An exposed valine marked the site on this target, a nucleotidyltransferase from Cyanobacteriota. It lay in a hydrophobic strip formed by neighbouring helices and bordered by acidic side chains.

Target sequence: MAKDKQALIDILKAIQQIISYVEDIKKEDLQQDDEKQAAILYRIIIVGEATKRLSPEFRQQYPMIPWREMAGLRDVVIHDYDELDFDILWNVIQVNLPDILPQIQLIFNSLND

Starting 83-residue minibinder: QPPLTLAEKRRAVREARRALARANGDDGDDFGDDDDDDDDYNLSPLAINLLLLFVSKKKRRNPAARPELEPLYDALLQIQAEQ

The predicted pose of the binder on its target:
Amino acid sequence: MAKDKQALIDILKAIQQIISYVEDIKKEDLQQDDEKQAAILYRIIIVGEATKRLSPEFRQQYPMIPWREMAGLRDVVIHDYDELDFDILWNVIQVNLPDILPQIQLIFNSLND
Amino acid sequence: QPPLTLAEKRRAVREARRALARANGDDGDDFGDDDDDDDDYNLSPLAINLLLLFVSKKKRRNPAARPELEPLYDALLQIQAEQ
Repeated sequence: MAKDKQALIDILKAIQQIISYVEDIKKEDLQQDDEKQAAILYRIIIVGEATKRLSPEFRQQYPMIPWREMAGLRDVVIHDYDELDFDILWNVIQVNLPDILPQIQLIFNSLND
Repeated sequence: QPPLTLAEKRRAVREARRALARANGDDGDDFGDDDDDDDDYNLSPLAINLLLLFVSKKKRRNPAARPELEPLYDALLQIQAEQ
């Protein structure tokens, strides 16, 4: 329980930071910004690692969250990240992560009740 | 381009997921591959993009495998567009 709560904190913080990095910029701006790309990819790895720390029981309680795929983000980016398809990565950042964030926030809020 | 059948989409997802798991090895998490009844029907948008990232990366790293991987990539793109 306490480990699951800390993992959720890490996930929430990392996703919020990723979204903040791309606020008010275009895809082309990010594509030319190696430092920001590295910062975002590092936080994608944090999301995957933190998701792997969640207990199987906790993940089963919230099957609407794509835990497996979140964990898999780490595996895809950890090696040779410069070979990633940027258009697909941009879609993950702009669509998938912002869509998941409020769902995880609701779960986290429910634990603090 | 004509739409793939449900069976073709399910096979593409299963093959891409298997390939991803093999490439990364088992690092001790328990996300096994026993949920194959959740193919195209239960795929989250993140799942499709994850598989696309992996297959596109594998295509770039392995030019000899591109003819084999291109149908998987095209199937995943079609699934993505349907979401």

Nothing was measured in a lab: every structure and outcome was computed. The starting binder, the first working design, laid its second helix along the strip.

The first mutant combined F31W, L46Q, A47K and Y73L. Binder L46 had nestled among target M70, L73 and V92, A47 against E69, and loop residue F31 against W67 and R68. When these edits entered the working design, predicted binding declined steeply. No reliable pose emerged, perhaps because glutamine suited the leucine's greasy surroundings poorly.

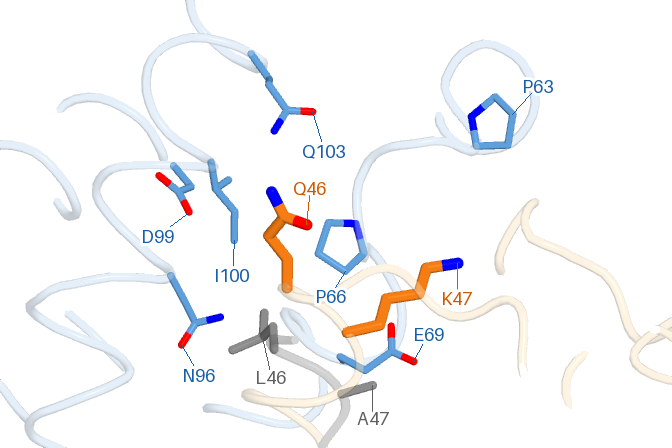
L46Q and A47K near target P66, E69 and N96, with old side chains gray, new ones orange and target residues blue. Here and below, any dashes link polar atoms that lie close in one sampled model; only those that persist from model to model count as bonds in the text.

D29E, D34E, L46G and R61K changed the same leucine, two loop acids and the arginine paired with target D80. With them, the binder was expected to bind far less avidly. Its placement became uncertain; glycine plausibly removed packing and loosened helix 2.

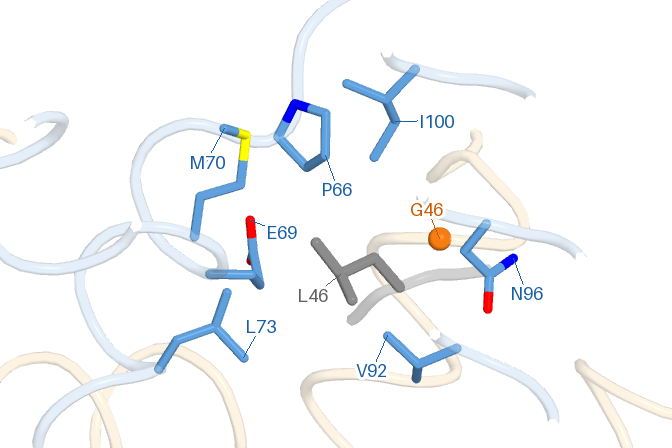
L46G beside target M70, L73 and V92.

D27V, D35G, L46P and A47V altered binder D27, salt-bridged to target K52, and the start of helix 2 over target E69. Predicted affinity was flagged sharply down. No dependable complex formed, and either proline's backbone constraints or the lost leucine could have contributed.

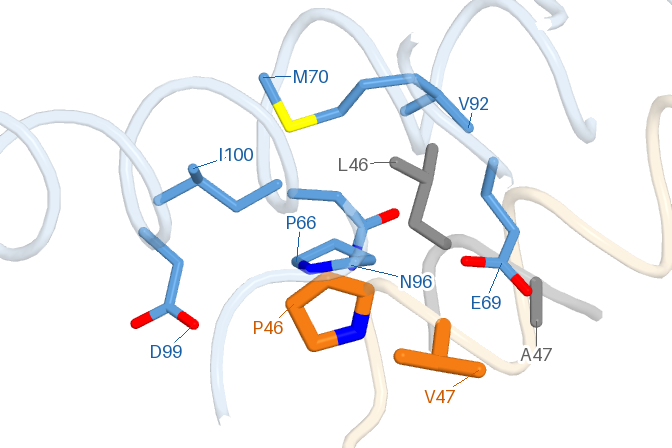
L46P and A47V near target E69, M70 and V92.

Next came D27S, N49D, L52Y and K57E. Binder N49 had hydrogen-bonded to target N91 and N96, L52 had touched I88, and K57 had bonded to the backbone of V76 and H79. Once they were introduced, modelled binding declined. In a shifted pose, binder D49 kept its hydrogen bonds and Y52 reached target D85, but E57 lost the backbone bonds, which a carboxylate cannot donate.

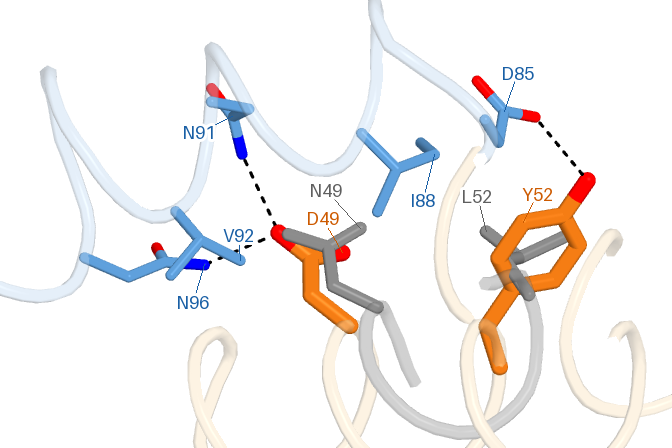
N49D and L52Y with target D85, I88, N91 and N96.

D34G, L52K, L53Q and R61P included binder L53, which had sat mid-helix against target V76, I88 and L89. This mutant was predicted to bind much less tightly. It had no trustworthy pose, possibly because polar groups now faced the hydrophobic strip.

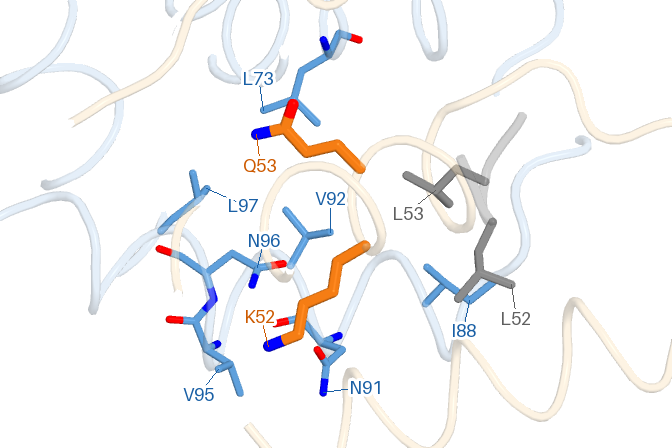
L53Q and L52K, laid onto the earlier pose, near target L73, I88 and V92.

D35Q, L53F and R60D replaced that central leucine and the arginine salt-bridged to target D85. Computed affinity came out far lower. The binder could not be placed reliably; added bulk or repulsion from the acidic rim might have mattered.

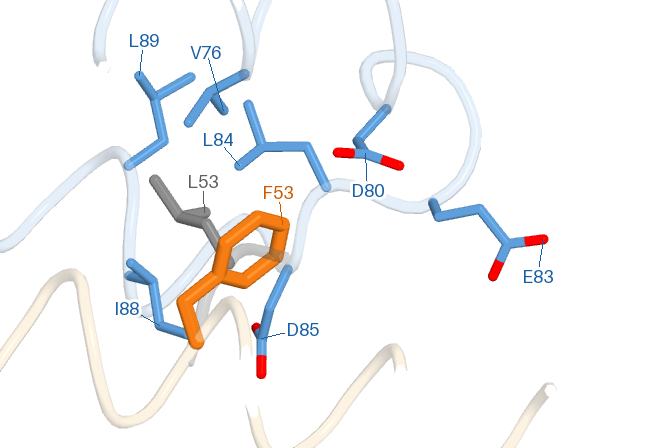
L53F among target V76, I88 and L89.

A47V, L53V and K57E changed helix 2 where it met target E69, V76 and H79. On their introduction, predicted binding fell heavily. No pose was convincing. Valine has less reach than leucine and favors helices less, though the charge reversal was another candidate.

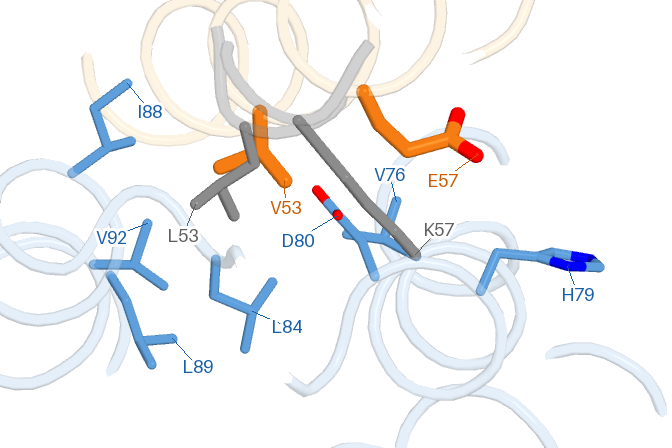
L53V and K57E near target V76, H79 and I88.

D27S, D33S, D35E and L53K edited the binder's acidic loop and the leucine facing target I88 and L89. A far weaker hold was expected. The docking was unresolved, consistent with the cost of burying a charge.

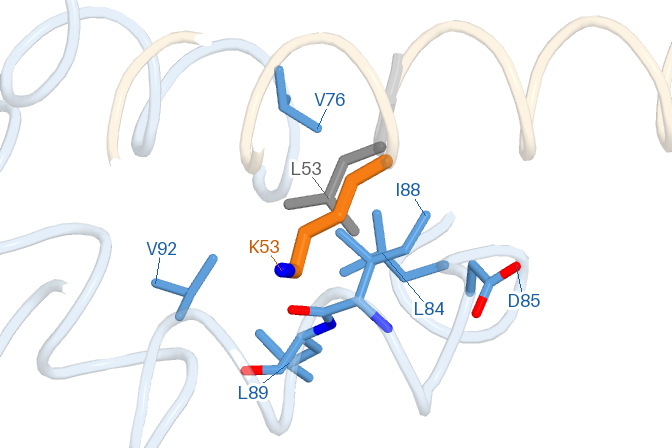
L53K, laid onto the earlier pose, beside target V76, I88 and L89.

In D29Y, N49M, R61K and Q80R, binder N49 and R61 had been the polar partners of target N91, N96 and D80, while D29 had lacked a steady partner and Q80 had grazed N91. Predicted affinity was flagged up, and this became the working design. Binder Y29 lay against target K52, R59 and A71, hydrogen-bonding to R59; M49 covered I88 and V92; and K61 kept the D80 salt bridge. The new aromatic contact may have helped, but no edit was isolated.

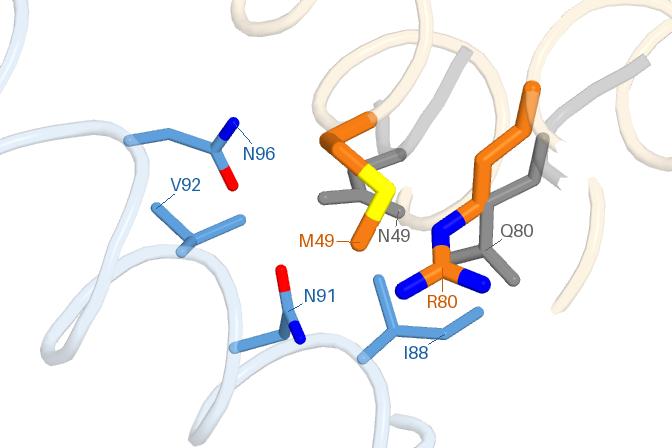
N49M and Q80R near target I88, N91, V92 and N96.

L51I, L53F and K61L replaced helix 2 residues touching target E69, the hydrophobic strip and D80, respectively. When they were added, modelled binding dropped steeply. No clear pose remained, with a lost salt bridge and altered central packing both possible causes.

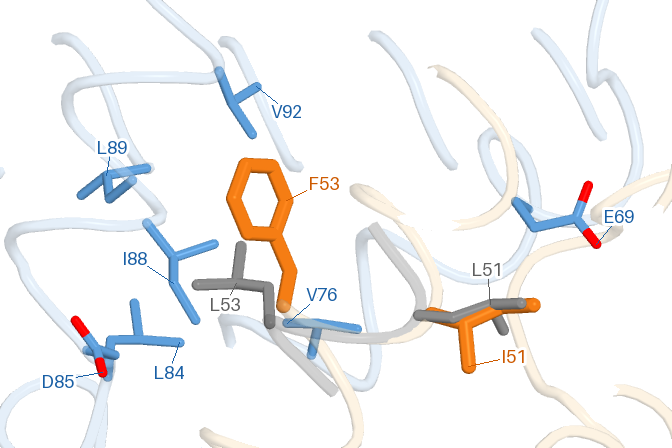
L53F and L51I, laid onto the earlier pose, near target E69, V76 and I88.

L20M, A47Y and L53F changed the central leucine again, along with binder L20 in helix 1, against target E69 and G72, and A47, against P66 and E69. The binder was expected to bind far less avidly. Its position was uncertain; the new rings together may have crowded the interface.

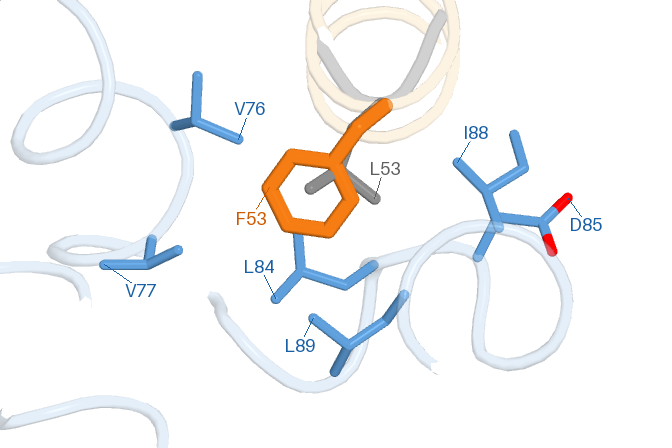
L53F, laid onto the earlier pose, near target V76, L84 and L89.

R17K, Y29F, F54K and R60K followed. Binder R17 and R60 had formed salt bridges with target E69 and D85, Y29 had bonded to R59, and F54 had covered V76. Computed affinity was well down, by a large margin. Without a credible pose, the contacts could not single out a cause.

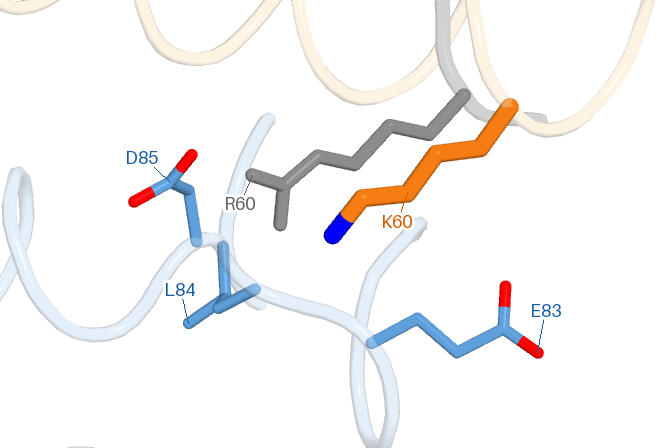
R60K beside target E83, L84 and D85.

Y41R, M49N and Y73F changed an unengaged loop tyrosine, the methionine over target I88 and V92, and a helix 3 tyrosine that had brushed target D85. When they went in, predicted binding improved, and all were carried forward. The pose shifted: binder N49 regained hydrogen bonds to target N91 and N96, F73 met I88, Y29 moved to D75, and N42 bonded to R68, while R41 only skimmed E69. Better matching of polar and nonpolar surfaces was a plausible reason.

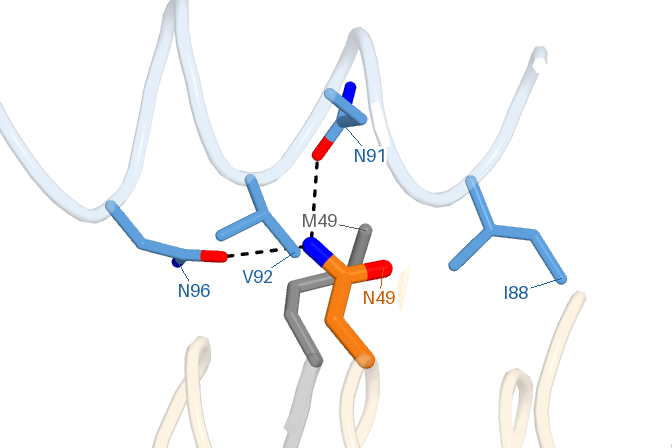
M49N with target I88, N91, V92 and N96.

R17G, Y29T and F73H replaced an arginine near the like charge of target R68 and the rings resting on target D75 and I88. With these, much weaker binding was predicted. None of the new residues held a steady contact, suggesting that the rings mattered, although glycine could also have unsettled helix 1.

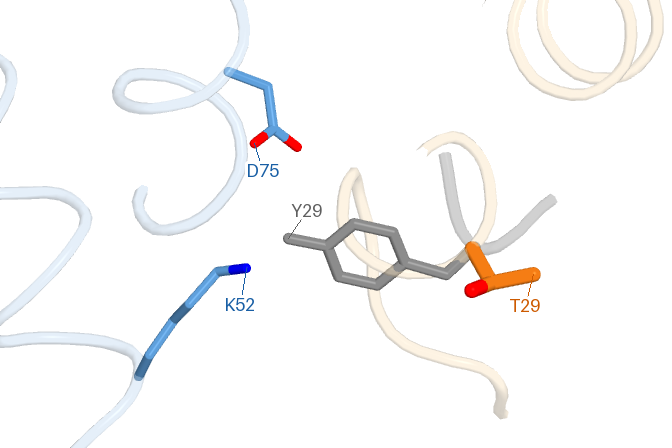
Y29T near target K52 and D75.

In D30G, F54D, K57R and R60V, binder F54 had covered target D75 and V76, while K57 and R60 had bonded to target backbone at V76, H79 and E83. Predicted affinity stayed about flat, and the working design was retained. Binder D54 scarcely reached target V76, R57 leaned on D80, and V60 disengaged. The old contacts seemed dispensable, or were offset by new ones such as binder S56 on target D85.

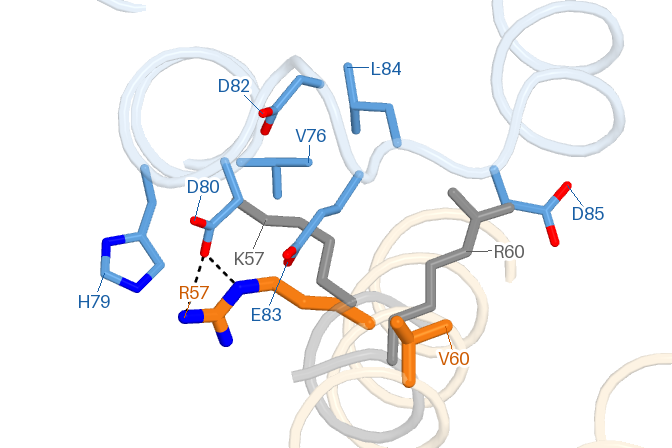
K57R and R60V near target H79, D80, E83 and D85.

R17M, D36G and N42V all altered residues near target R68, to which binder N42 had hydrogen-bonded. Once they were made, modelled binding declined sharply. None kept a stable contact, and binder L50 left target V76. Losing the loop's hydrogen bond may have contributed.

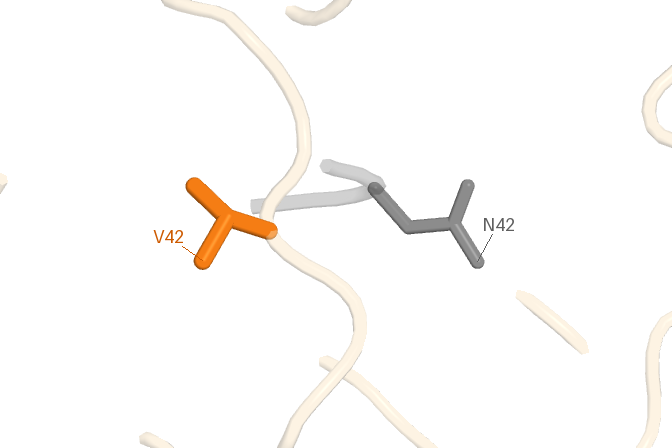
N42V, with the old binder laid onto the new pose and no target residue close enough to draw.

R41Q, L46I and K57H included the leucine enclosed by target P66, M70 and L73 and the lysine bonded to target backbone. The binder was expected to hold far less firmly. No reliable pose was found, hinting that shape mattered at binder position 46 as well as hydrophobicity.

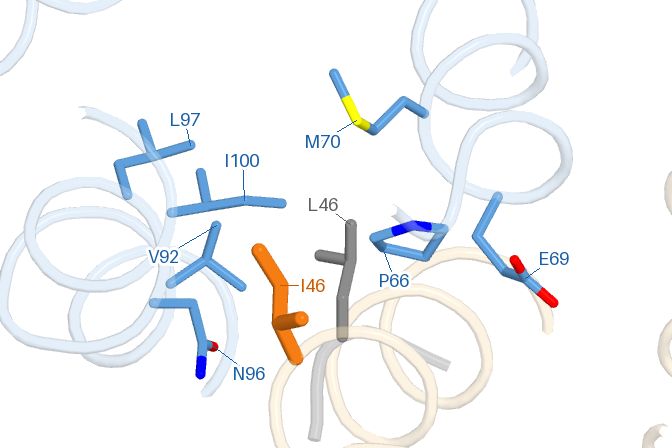
L46I among target P66, E69, M70 and N96.

D36Y, L46T, L53F and F54W changed that leucine, a loop acid grazing target R68, and helix 2 residues over target V76. Predicted affinity was flagged down. In a shifted pose, binder T46 hydrogen-bonded to target N96 and D99, F53 spread across L73, V76, I88, L89 and V92, and W54 bonded to D75. Phenylalanine could therefore fit, but the gains apparently failed to repay losses that included the contacts of binder Y29 and N42.

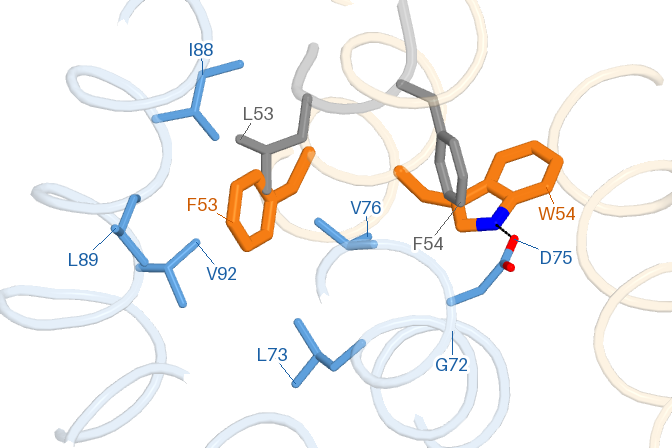
L53F and F54W against target L73, D75, V76 and I88.

P45T, L50S, F54N and R60K included binder L50, which had spanned target E69, G72, L73 and V76, and its neighbour F54. When they entered the working design, predicted binding fell greatly. Binder S50 and N54 hardly reached target V76, while K60 still touched E83. The smaller polar residues probably left the strip poorly covered.

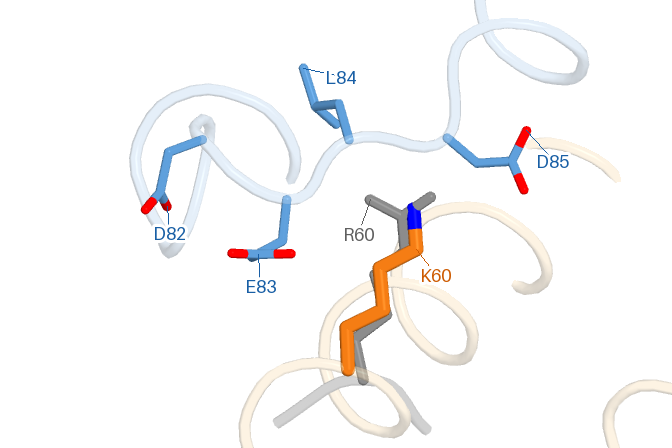
R60K near target D82, E83 and D85.

The best design came from the thirteenth mutant and was predicted to bind far better than the start. It carried D29Y, Y41R, R61K, Y73F and Q80R, with N49 restored.

Final sequence: QPPLTLAEKRRAVREARRALARANGDDGYDFGDDDDDDDDRNLSPLAINLLLLFVSKKKRKNPAARPELEPLFDALLQIRAEQ

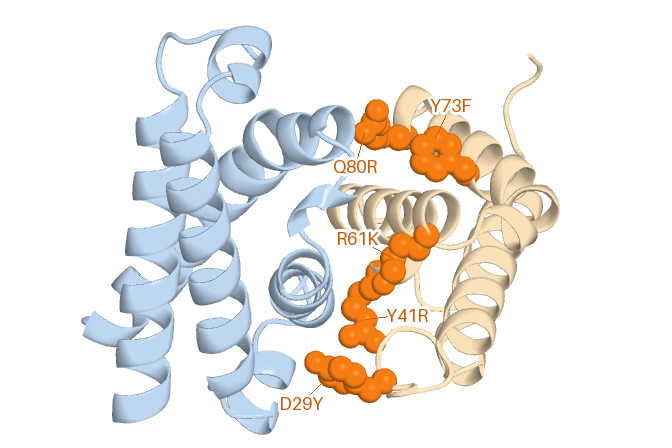
The final complex, with the target pale blue, the binder pale orange and side chains that differ from the start as orange spheres.

Because edits always came in groups, preferences at single positions remained inferences. The predictions favored a helix with leucines at binder positions 46, 50 and 53, covering target M70, L73, V76 and I88. Every mutant that replaced one fared worse, even with another hydrophobic residue. Around that core they favored aromatic rings at binder 29 and 73, asparagine at 42 for target R68, and a positive residue at 61 for target D80. Binder position 49 accepted asparagine or methionine, while 54, 57 and 60 tolerated one joint replacement. The changes to avoid, on these predictions, were polar, charged or helix-breaking substitutes for the core leucines, and stripping away the flanking contacts with target R68, D75 and I88.